Scientist: On the Bacillus subtilis protein YunG, this site mixes hydrophobic side chains with charges and exposed backbone. An antibody must cover the greasy parts without stranding buried polar groups.

The target is: MEHVKYILKQSWSRHSSSKWTEECPSCGQCGVTALVIQDHFGGTIFKTRVDESWHFYNSINGVVYDFTSEQFQAPIEYQHIPSSREEAFLDTNEEQYQHLREAFSRHMNSISEET

The starting Fv is: VH: QVQLVQSGAEVKKPGSSVKVSCKASGYTIEFHNIEWVRQAPGQGLEWMGIIVPMFDNADYNQRFKGRVTITADESTSTAYMELSSLRSEDTAVYYCARNRVSPTQYFGLWGQGTLVTVSS VL: DIVMTQTPLSLSVTPGQPASISCRSSQSLDFGGGANSLHWYLQKPGQSPQLLIYEVSNRDSGVPDRFSGSGSGTDFTLKISRVEAEDVGVYYCMQNIDTKTTFGQGTKLEIK

Predicted structure:
């Protein structure tokens, strides 16, 4: 679990979300992150309403994970509404998704072979 | 250097179980999924299931869900596939495969295969 | 389940001549962003399967450039521009757009 969080922090950039900053690397990354996590680890995509927007996150082996929760100043309510890759992809675009998936794969391979 | 090495061939009687091992070397098994595929003599490839070691998560082909268990032991860098209630139709070569790390899981690294023969 | 249908199931090719293998899926393999979850494997006689092409058109490391892949959605093609003796074996397409993986039936390539 700590390894996934670490790899994501190394992989997020302005190229995976225009809202990325050094102070909030997970900002704007929820859709693209939910997609990339599902690519590598399976599971399903959930959504919940946050203000006027949908927030996307993952369920893996029946356990809920929100890898981009640090973007929020206060705890949010998780409704666990089933979602899809199609809906999560509306929160991102081809360039941002391809960038994050490649960066995540590269960093995961690097750690895997170092240890 | 990176490789998957499987346990040796086995001969089993109908109704018994078999557990095939798949030892990973050259990388940390936790970071990569391992899938199991079998091939009956003269037949094509059939997907059996997957283990996701990072989340201790497994998923199975519906055809085998009641009879197959796939696990990983990170301390020994070894994945296992156990098939129970064996039938003669389960005679096949069993492969483990590591997906390349990518957004779609595909088989870039394969074990050498393990022949399991089920006969009375 | 997504059904993968390969044609032809068998090819006999004169060395130096081209070969073409078709793979059709019962559902779209587009998983978003224009990417398609379709891959090609070669199983040489007596060997484990080996990856040739991933995500339609990307050659795996060490795969000769005479192998190429194309297609999208439900219709995909593997081409060998000039068949060599080392190309003999069974070719499989494979999809893994979701957690369920399926293979085509295989196409056996032989040299005349």
């Amino acid at each position: 679990m700590e390894h996934v969080k670490y790899i994501l922090k190394q992989s997020w950039s302005r190229h995976s979300s225009s809202k990325w900053t050094e102070e909030c690397p997970s900002c704007g990354q929820c859709g693209v992150t939910a997609l990339v996590i599902q690519d590598h680890f399976g599971g399903t995509i959930f959504k919940t309403r946050v203000d006027e927007s949908w927030h996307f996150y993952n369920s893996i082996n029946g356990v809920v994970y929100d890898f981009t929760s640090e973007q929020f100043q206060a705890p949010i309510e998780y409704q666990h509404i089933p979602s899809s890759r199609e809906e999560a992809f509306l929160d991102t675009n081809e360039e941002q998704y391809q960038h994050l998936r490649e960066a995540f794969s590269r960093h995961m391979n690097s750690i895997s072979e170092e240890t | 250097q990176v490789q998957l090495v499987q346990s040796g061939a086995e001969v089993k009687k109908p109704g018994s179980s078999v557990k095939v091992s798949c030892k990973a070397s050259g990388y940390t098994i936790e970071f990569h999924n391992i899938e199991w595929v079998r091939q009956a003599p003269g037949q094509g490839l059939e997907w059996m299931g997957i283990i996701v070691p990072m989340f201790d998560n497994a998923d199975y082909n519906q055809r085998f869900k009641g009879r197959v268990t796939i696990t990983a032991d990170e301390s020994t860098s070894t994945a296992y596939m156990e098939l129970s209630s064996l039938r003669s139709e389960d005679t096949a070569v069993y492969y483990c495969a590591r997906n390349r790390v990518s957004p779609t899981q595909y088989f870039g690294l394969w074990g050498q295969g393990t022949l399991v023969t089920v006969s009375s | 389940d997504i059904v993968m249908t390969q044609t032809p199931l068998s090819l006999s090719v004169t060395p130096g001549q081209p070969a073409s293998i078709s793979c059709r899926s019962s559902q779209s393999l587009d998983f978003g962003g224009g990417a398609n979850s379709l891959h090609w494997y070669l199983q040489k006689p007596g060997q484990s399967p080996q990856l040739l092409i991933y995500e339609v058109s990307n050659r795996d490391s060490g795969v000769p450039d005479r192998f190429s892949g194309s297609g999208s959605g439900t219709d995909f093609t593997l081409k060998i521009s000039r068949v060599e003796a080392e190309d003999v074996g069974v070719y499989y397409c494979m999809q893994n757009i979701d957690t369920k993986t399926t293979f085509g039936q295989g196409t056996k390539l032989e040299i005349k």

Colleague: All structures and outcomes here are a model's predictions, plausible but unverified by experiment. Numbering is sequential along each chain. Binder residues carry VH or VL, and the rest are the target's.

Scientist: The first mutant combines VH N33Y, VH V52Y, VH P103D and VL E55P. The old residues respectively hydrogen-bond to the H40 backbone, touch F41, touch D39 and R101, and form a salt bridge with R101. Does it lose predicted affinity?

Colleague: Yes, a great deal. No reliable pose emerges, so contacts cannot say which replacement is responsible.

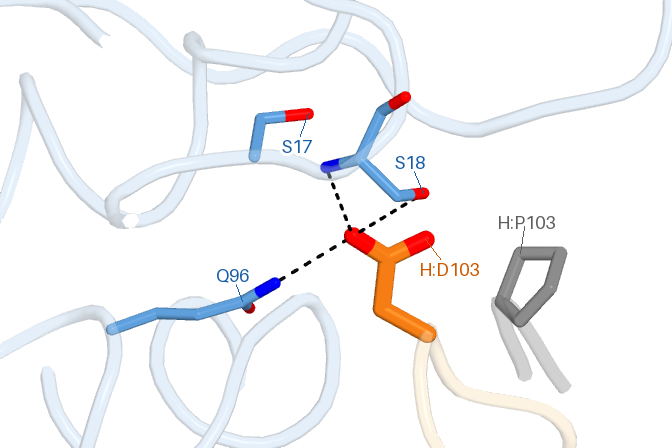
VH P103D appears near target S17, S18 and Q96, with the parent overlaid on the new pose, the old side chain gray, the new orange and the target blue. Only one of the repeated predictions is pictured each time, with dashes for its possible hydrogen bonds; the text follows the consensus of the predictions, so the two can differ.

Scientist: VH H32 hydrogen-bonds to S112, VL F31 contacts R85, Y97 and R101, and VL G33 grazes F89 and E94. With VH H32N, VL F31W and VL G33W, is modelled binding less or more avid?

Colleague: Less avid. The S112 bond survives and VL W33 covers a patch including F89 and Y97, but VL W31 lacks the backbone bond to R85. Extra contact apparently need not mean a better fit.

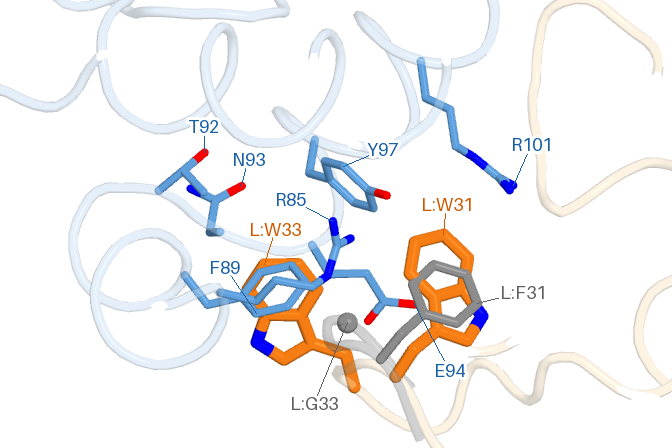
VL F31W and VL G33W are shown with target R85, F89, E94, Y97 and R101.

Scientist: Take VH H32L, VH F55Y, VH N57H and VL E55Y. In order, the originals meet S112, a hydrophobic cluster around F41, N61 and R101. Would predicted binding get stronger?

Colleague: No, it would weaken sharply, with no trustworthy pose. Removing the polar partners of S112 and R101 may contribute.

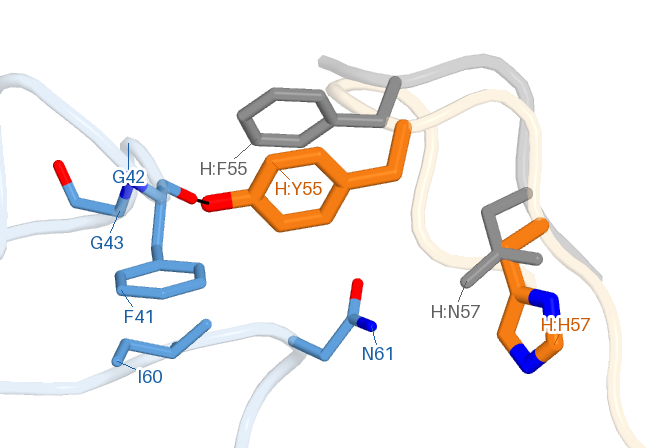
VH F55Y and VH N57H are overlaid with the parent near target F41, I60 and N61.

Scientist: VH Y27 lies against S112 and E113, VH V52 against F41, and VH P103 against D39 and R101, while VL A35 skims Q98 and R101. Do VH Y27Q, VH V52I, VH P103Y and VL A35E cost computed affinity?

Colleague: Yes, heavily. The binder shifts, VH Y103 meets H40, and VH T28 loses its hydrogen bonds to S112. The other new residues make little contact, suggesting a poorer fit in several places.

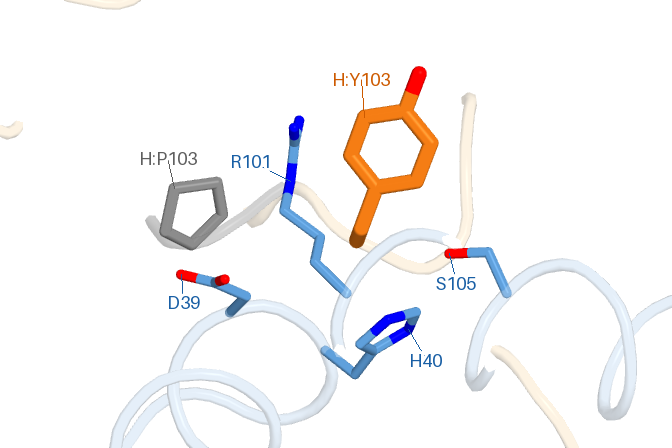
VH P103Y is overlaid with the parent near target D39, H40, R101 and S105.

Scientist: Next come VH N57T, VH S102H, VL F31W and VL E55Q. VH N57 touches N61, VH S102 brushes D39, H40 and S105, and both VL residues contact R101. Is predicted binding less or more avid than the parent's?

Colleague: About equally avid. VH H102 hydrogen-bonds to H40, S105 and the R101 backbone, but the salt bridge disappears and VL W31 leaves R101 for D39 and R85. Gains and losses may cancel.

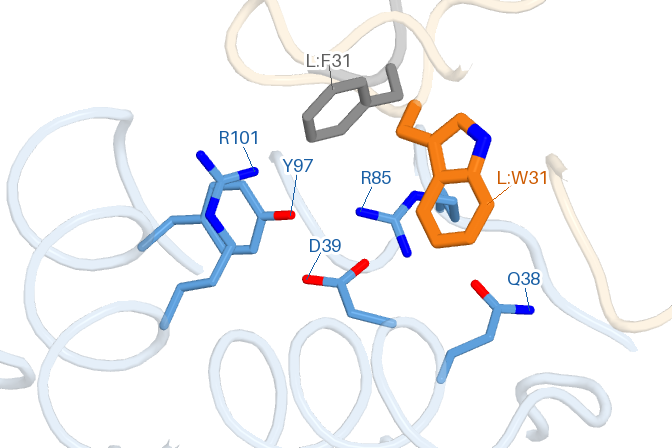
VL F31W is shown with target D39, R85, Y97 and R101.

Scientist: VL T99, in CDR-L3, has no consistent contact. Would VL T99N strengthen modelled binding?

Colleague: No, it would stay about the same. The asparagine only skims Q38 through G42, probably too lightly to matter in this pose.

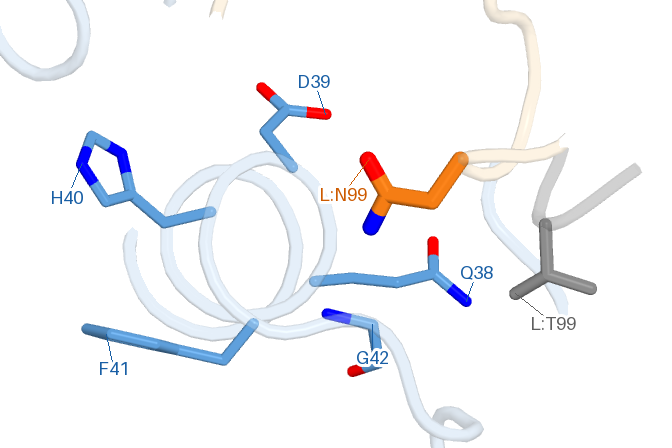
VL T99N is shown beside target Q38 through G42.

Scientist: VH P103, in CDR-H3, rests on D39 and R101. Does VH P103R lose predicted affinity?

Colleague: No, it is roughly preserved, and the start remains the parent. Arginine hydrogen-bonds to Q38 and pairs backbones with D39, but repulsion from nearby R85 may offset that.

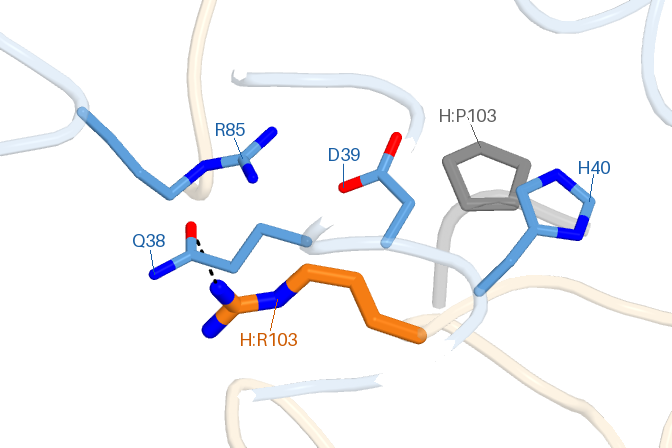
VH P103R is overlaid with the parent near target Q38, D39, H40 and R85.

Scientist: VH T28, in CDR-H1, hydrogen-bonds to S112 and T115. Is VH T28H expected to bind less or more avidly?

Colleague: Slightly more avidly, so it becomes the parent. Histidine keeps only the backbone pairing with S112, while VH S102 settles against H40. The contacts do not clearly explain the gain.

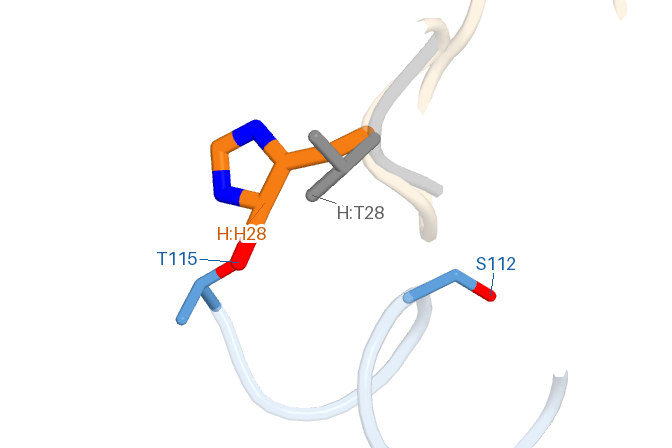
VH T28H is shown with target S112 and T115.

Scientist: VH M54, in CDR-H2, sits against V4 and F41. If the binder carried VH M54I, would predicted binding get stronger?

Colleague: No, it would weaken. Isoleucine touches the same pair, but neighbouring VH F55 loses F67. A branched side chain may fit here less easily than flexible methionine.

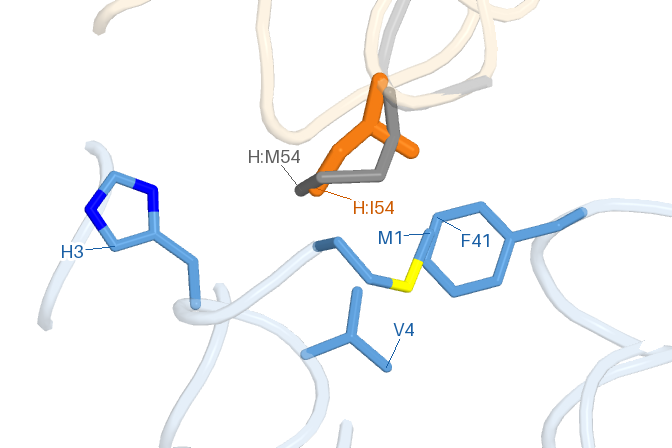
VH M54I is shown with target M1, H3, V4 and F41.

Scientist: Now VH M54I comes with VH F31T, VH V101P and VL T99N. VH F31 contacts H3, I7, M108, I111 and S112, VH V101 grazes D39 and H40, and VL T99 grazes G42. Is computed affinity lost?

Colleague: No, it rises, and all four replacements carry forward. In a shifted pose, VH T31 keeps M108 and I111, VH I54 adds H3 and M108, and VH P101 rests on H40. VL N99 hydrogen-bonds to N61 and the F41 backbone. Perhaps the smaller threonine permits a seating that brings the asparagine within reach, but no replacement earns sole credit.

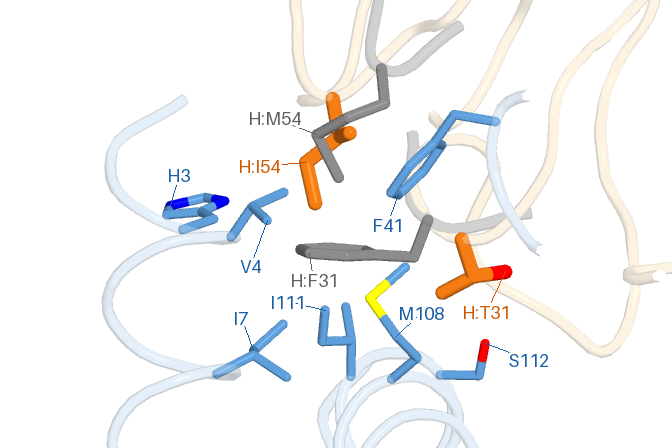
VH M54I and VH F31T are shown with target H3, V4, F41, M108 and I111.

Scientist: VH Y27 now just brushes S112, VH T31 touches M108 and I111, and VH Q105 bonds to the D39 backbone while lying on F41 and G42. With VH Y27T, VH T31F and VH Q105Y, is modelled binding less or more avid?

Colleague: Less avid. VH T27 has no stable contact, VH F31 reaches I7, M108 and S112, and VH Y105 moves to target S105. Losing the glutamine's bond or restoring the bulky phenylalanine could be responsible.

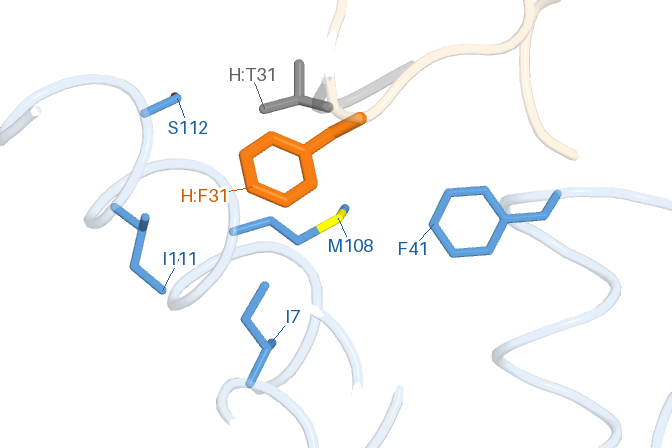
VH T31F is shown with target I7, F41, M108, I111 and S112.

Scientist: VL F31 leans on Q38 and R85. Would VL F31V strengthen predicted binding?

Colleague: No, it would hardly change. Valine scarcely reaches R85, so the ring seems dispensable in this pose.

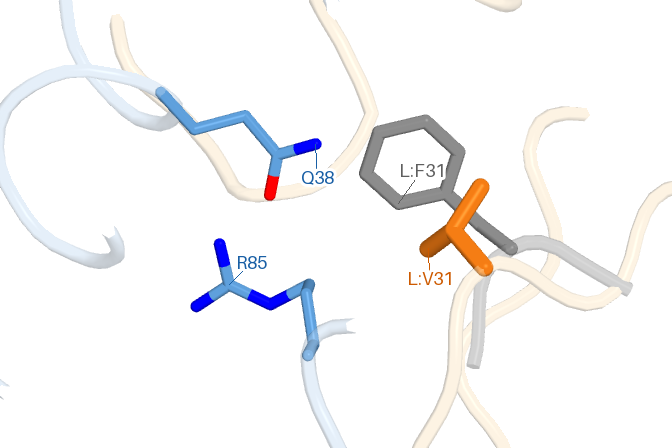
VL F31V is shown with target Q38 and R85.

Scientist: VH V52 touches F41, VH S102 pairs backbones with D39, and VL G32 skims E86. Does the mutant with VH V52W, VH S102H and VL G32K lose modelled affinity?

Colleague: Yes, affinity is lost. Yet tryptophan bonds to the F41 backbone and reaches I60 and N61, histidine keeps the D39 pairing, and lysine bonds to the S83 backbone. VH H28 loses I111 and T115, so the added bulk may disturb the fit elsewhere.

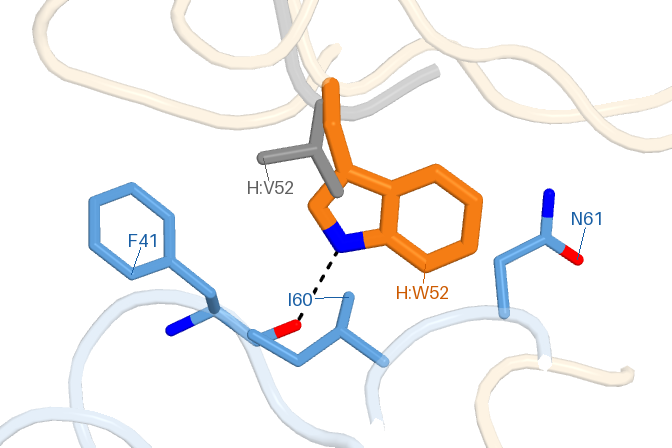
VH V52W is shown with target F41, I60 and N61.

Scientist: Consider VH T31S, VL G32N and VL D98Y, where threonine contacts M108 and I111, glycine grazes E86, and aspartate touches T44. Is predicted binding less or more avid?

Colleague: About equally avid, so the parent stays. Serine keeps only M108, asparagine pairs backbones with R85, and tyrosine still touches T44. These small changes plausibly balance.

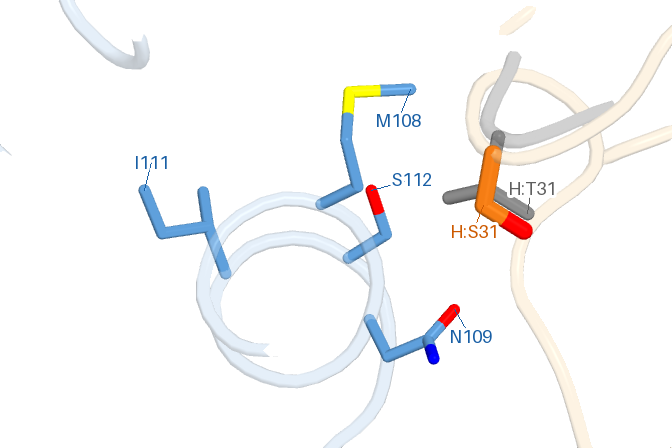
VH T31S is shown with target M108, N109, I111 and S112.

Scientist: VH I54 contacts H3, V4, F41 and M108, VH A58 brushes N61, and VH P101 rests on H40. Would VH I54M, VH A58Q and VH P101Y strengthen computed binding?

Colleague: Yes, slightly, making this the parent. All three positions keep their partners, and methionine adds a backbone pairing with M1. That agrees with its earlier advantage over isoleucine, though the other replacements may contribute.

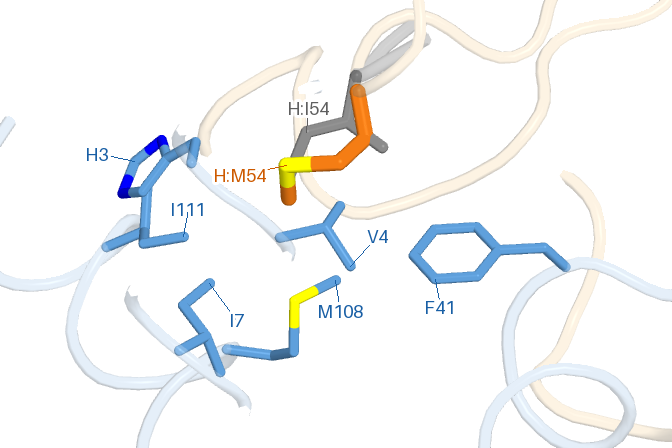
VH I54M is shown with target H3, V4, F41 and M108.

Scientist: VH N33 bonds to the F41 backbone, VH M54 has those same partners, and VH P103 touches Q38, D39 and R85. Do VH N33P, VH M54I and VH P103I cost predicted affinity?

Colleague: Yes, they do. VH P33 touches F41 but cannot donate a hydrogen bond, and VH I103 retains only R85. VH I54 keeps the methionine's contacts, though its shape may suit them less. Any of the three could matter.

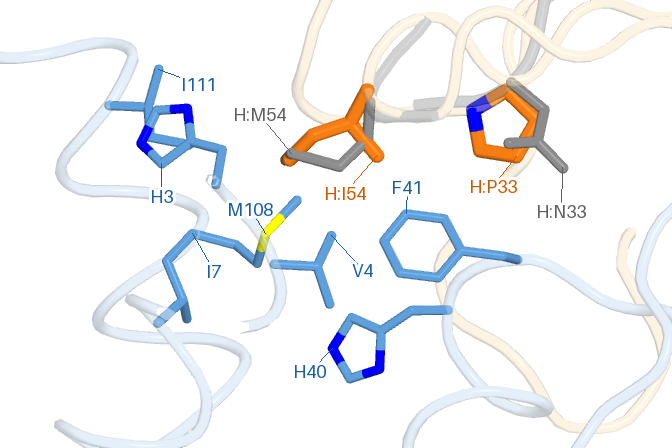
VH M54I and VH N33P are shown with target H3, V4, H40, F41 and M108.

Scientist: VH H28 contacts I111, S112 and T115, VH E30 hydrogen-bonds to H3, and VH V52 touches F41. With VH H28G, VH E30N and VH V52Q, is modelled binding less or more avid?

Colleague: Far less avid. The pose moves, glycine only grazes T115, and asparagine lets go of H3. Glutamine bonds to the F41 backbone, but VH N33 loses its own bond there. Weakened CDR-H1 anchoring is one likely cause.

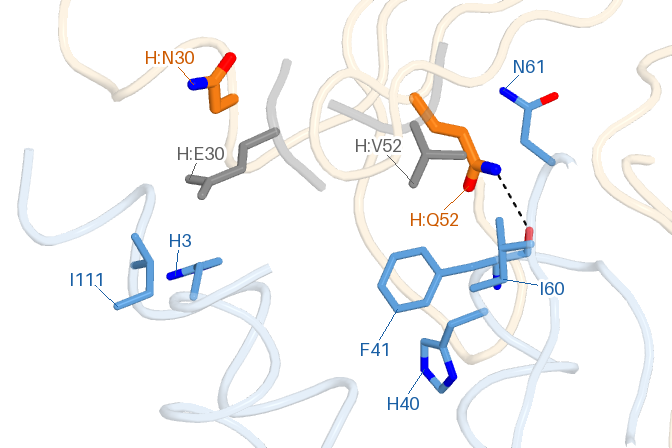
VH V52Q and VH E30N are shown with target H3, H40, F41, I60 and N61.

Scientist: VH Q105 now bonds to the H40 backbone and lies on F41 and G42. Would VH Q105W strengthen predicted binding?

Colleague: No, it would weaken. Tryptophan keeps G42 and bonds to the Q38 backbone, but gives up H40 and F41. Slender glutamine probably fits this stretch of backbone better.

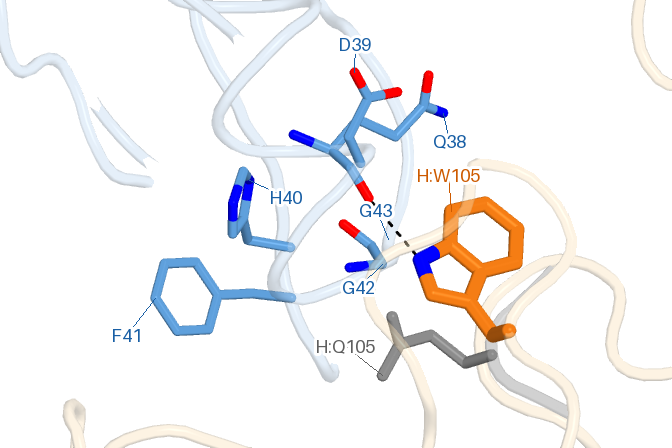
VH Q105W is shown beside target Q38 through G43.

Scientist: Which design ranks best overall?

Colleague: The one carrying VH T28H, VH F31T, VH A58Q, VH V101Y and VL T99N. It is predicted to bind far better than the start, with a confidently modelled interface.

Its sequence is: VH: QVQLVQSGAEVKKPGSSVKVSCKASGYHIETHNIEWVRQAPGQGLEWMGIIVPMFDNQDYNQRFKGRVTITADESTSTAYMELSSLRSEDTAVYYCARNRYSPTQYFGLWGQGTLVTVSS VL: DIVMTQTPLSLSVTPGQPASISCRSSQSLDFGGGANSLHWYLQKPGQSPQLLIYEVSNRDSGVPDRFSGSGSGTDFTLKISRVEAEDVGVYYCMQNIDNKTTFGQGTKLEIK

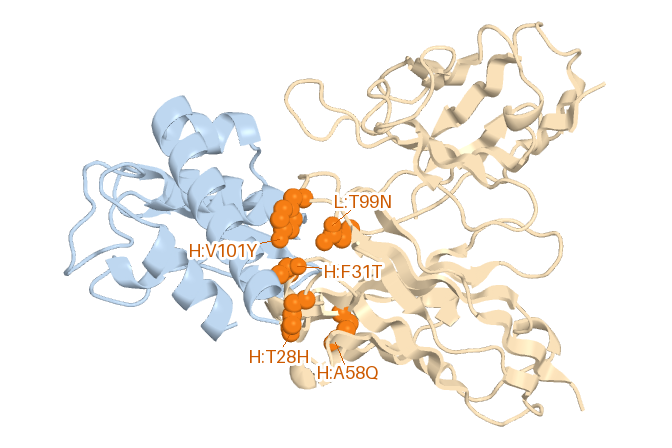
The final complex shows the target in pale blue and the binder in pale orange, with side chains that differ from the start as orange spheres.

Scientist: What does this target want from a binder?

Colleague: The predictions favor hydrophobic cover for F41, with compact VH V52, flexible VH M54 and aromatic VH F55. Around that, they favor hydrogen bonds to the target backbone from D39 to F41, supplied by the amides of VH N33, VH Q105 and VL N99 and the backbone of VH S102. VH N57 adds bonds around N61. VH H28 and a small residue like VH T31 hold the helix around I111, while VH E30 meets H3.

They disfavor isoleucine in place of VH M54 and tryptophan in place of VH Q105, each seen alone. Every mutant replacing VH N33 or VH V52 also fares worse, though always with other changes present. VL F31 tolerates a smaller side chain, and adding bulk merely to touch more surface brings no dependable predicted gain.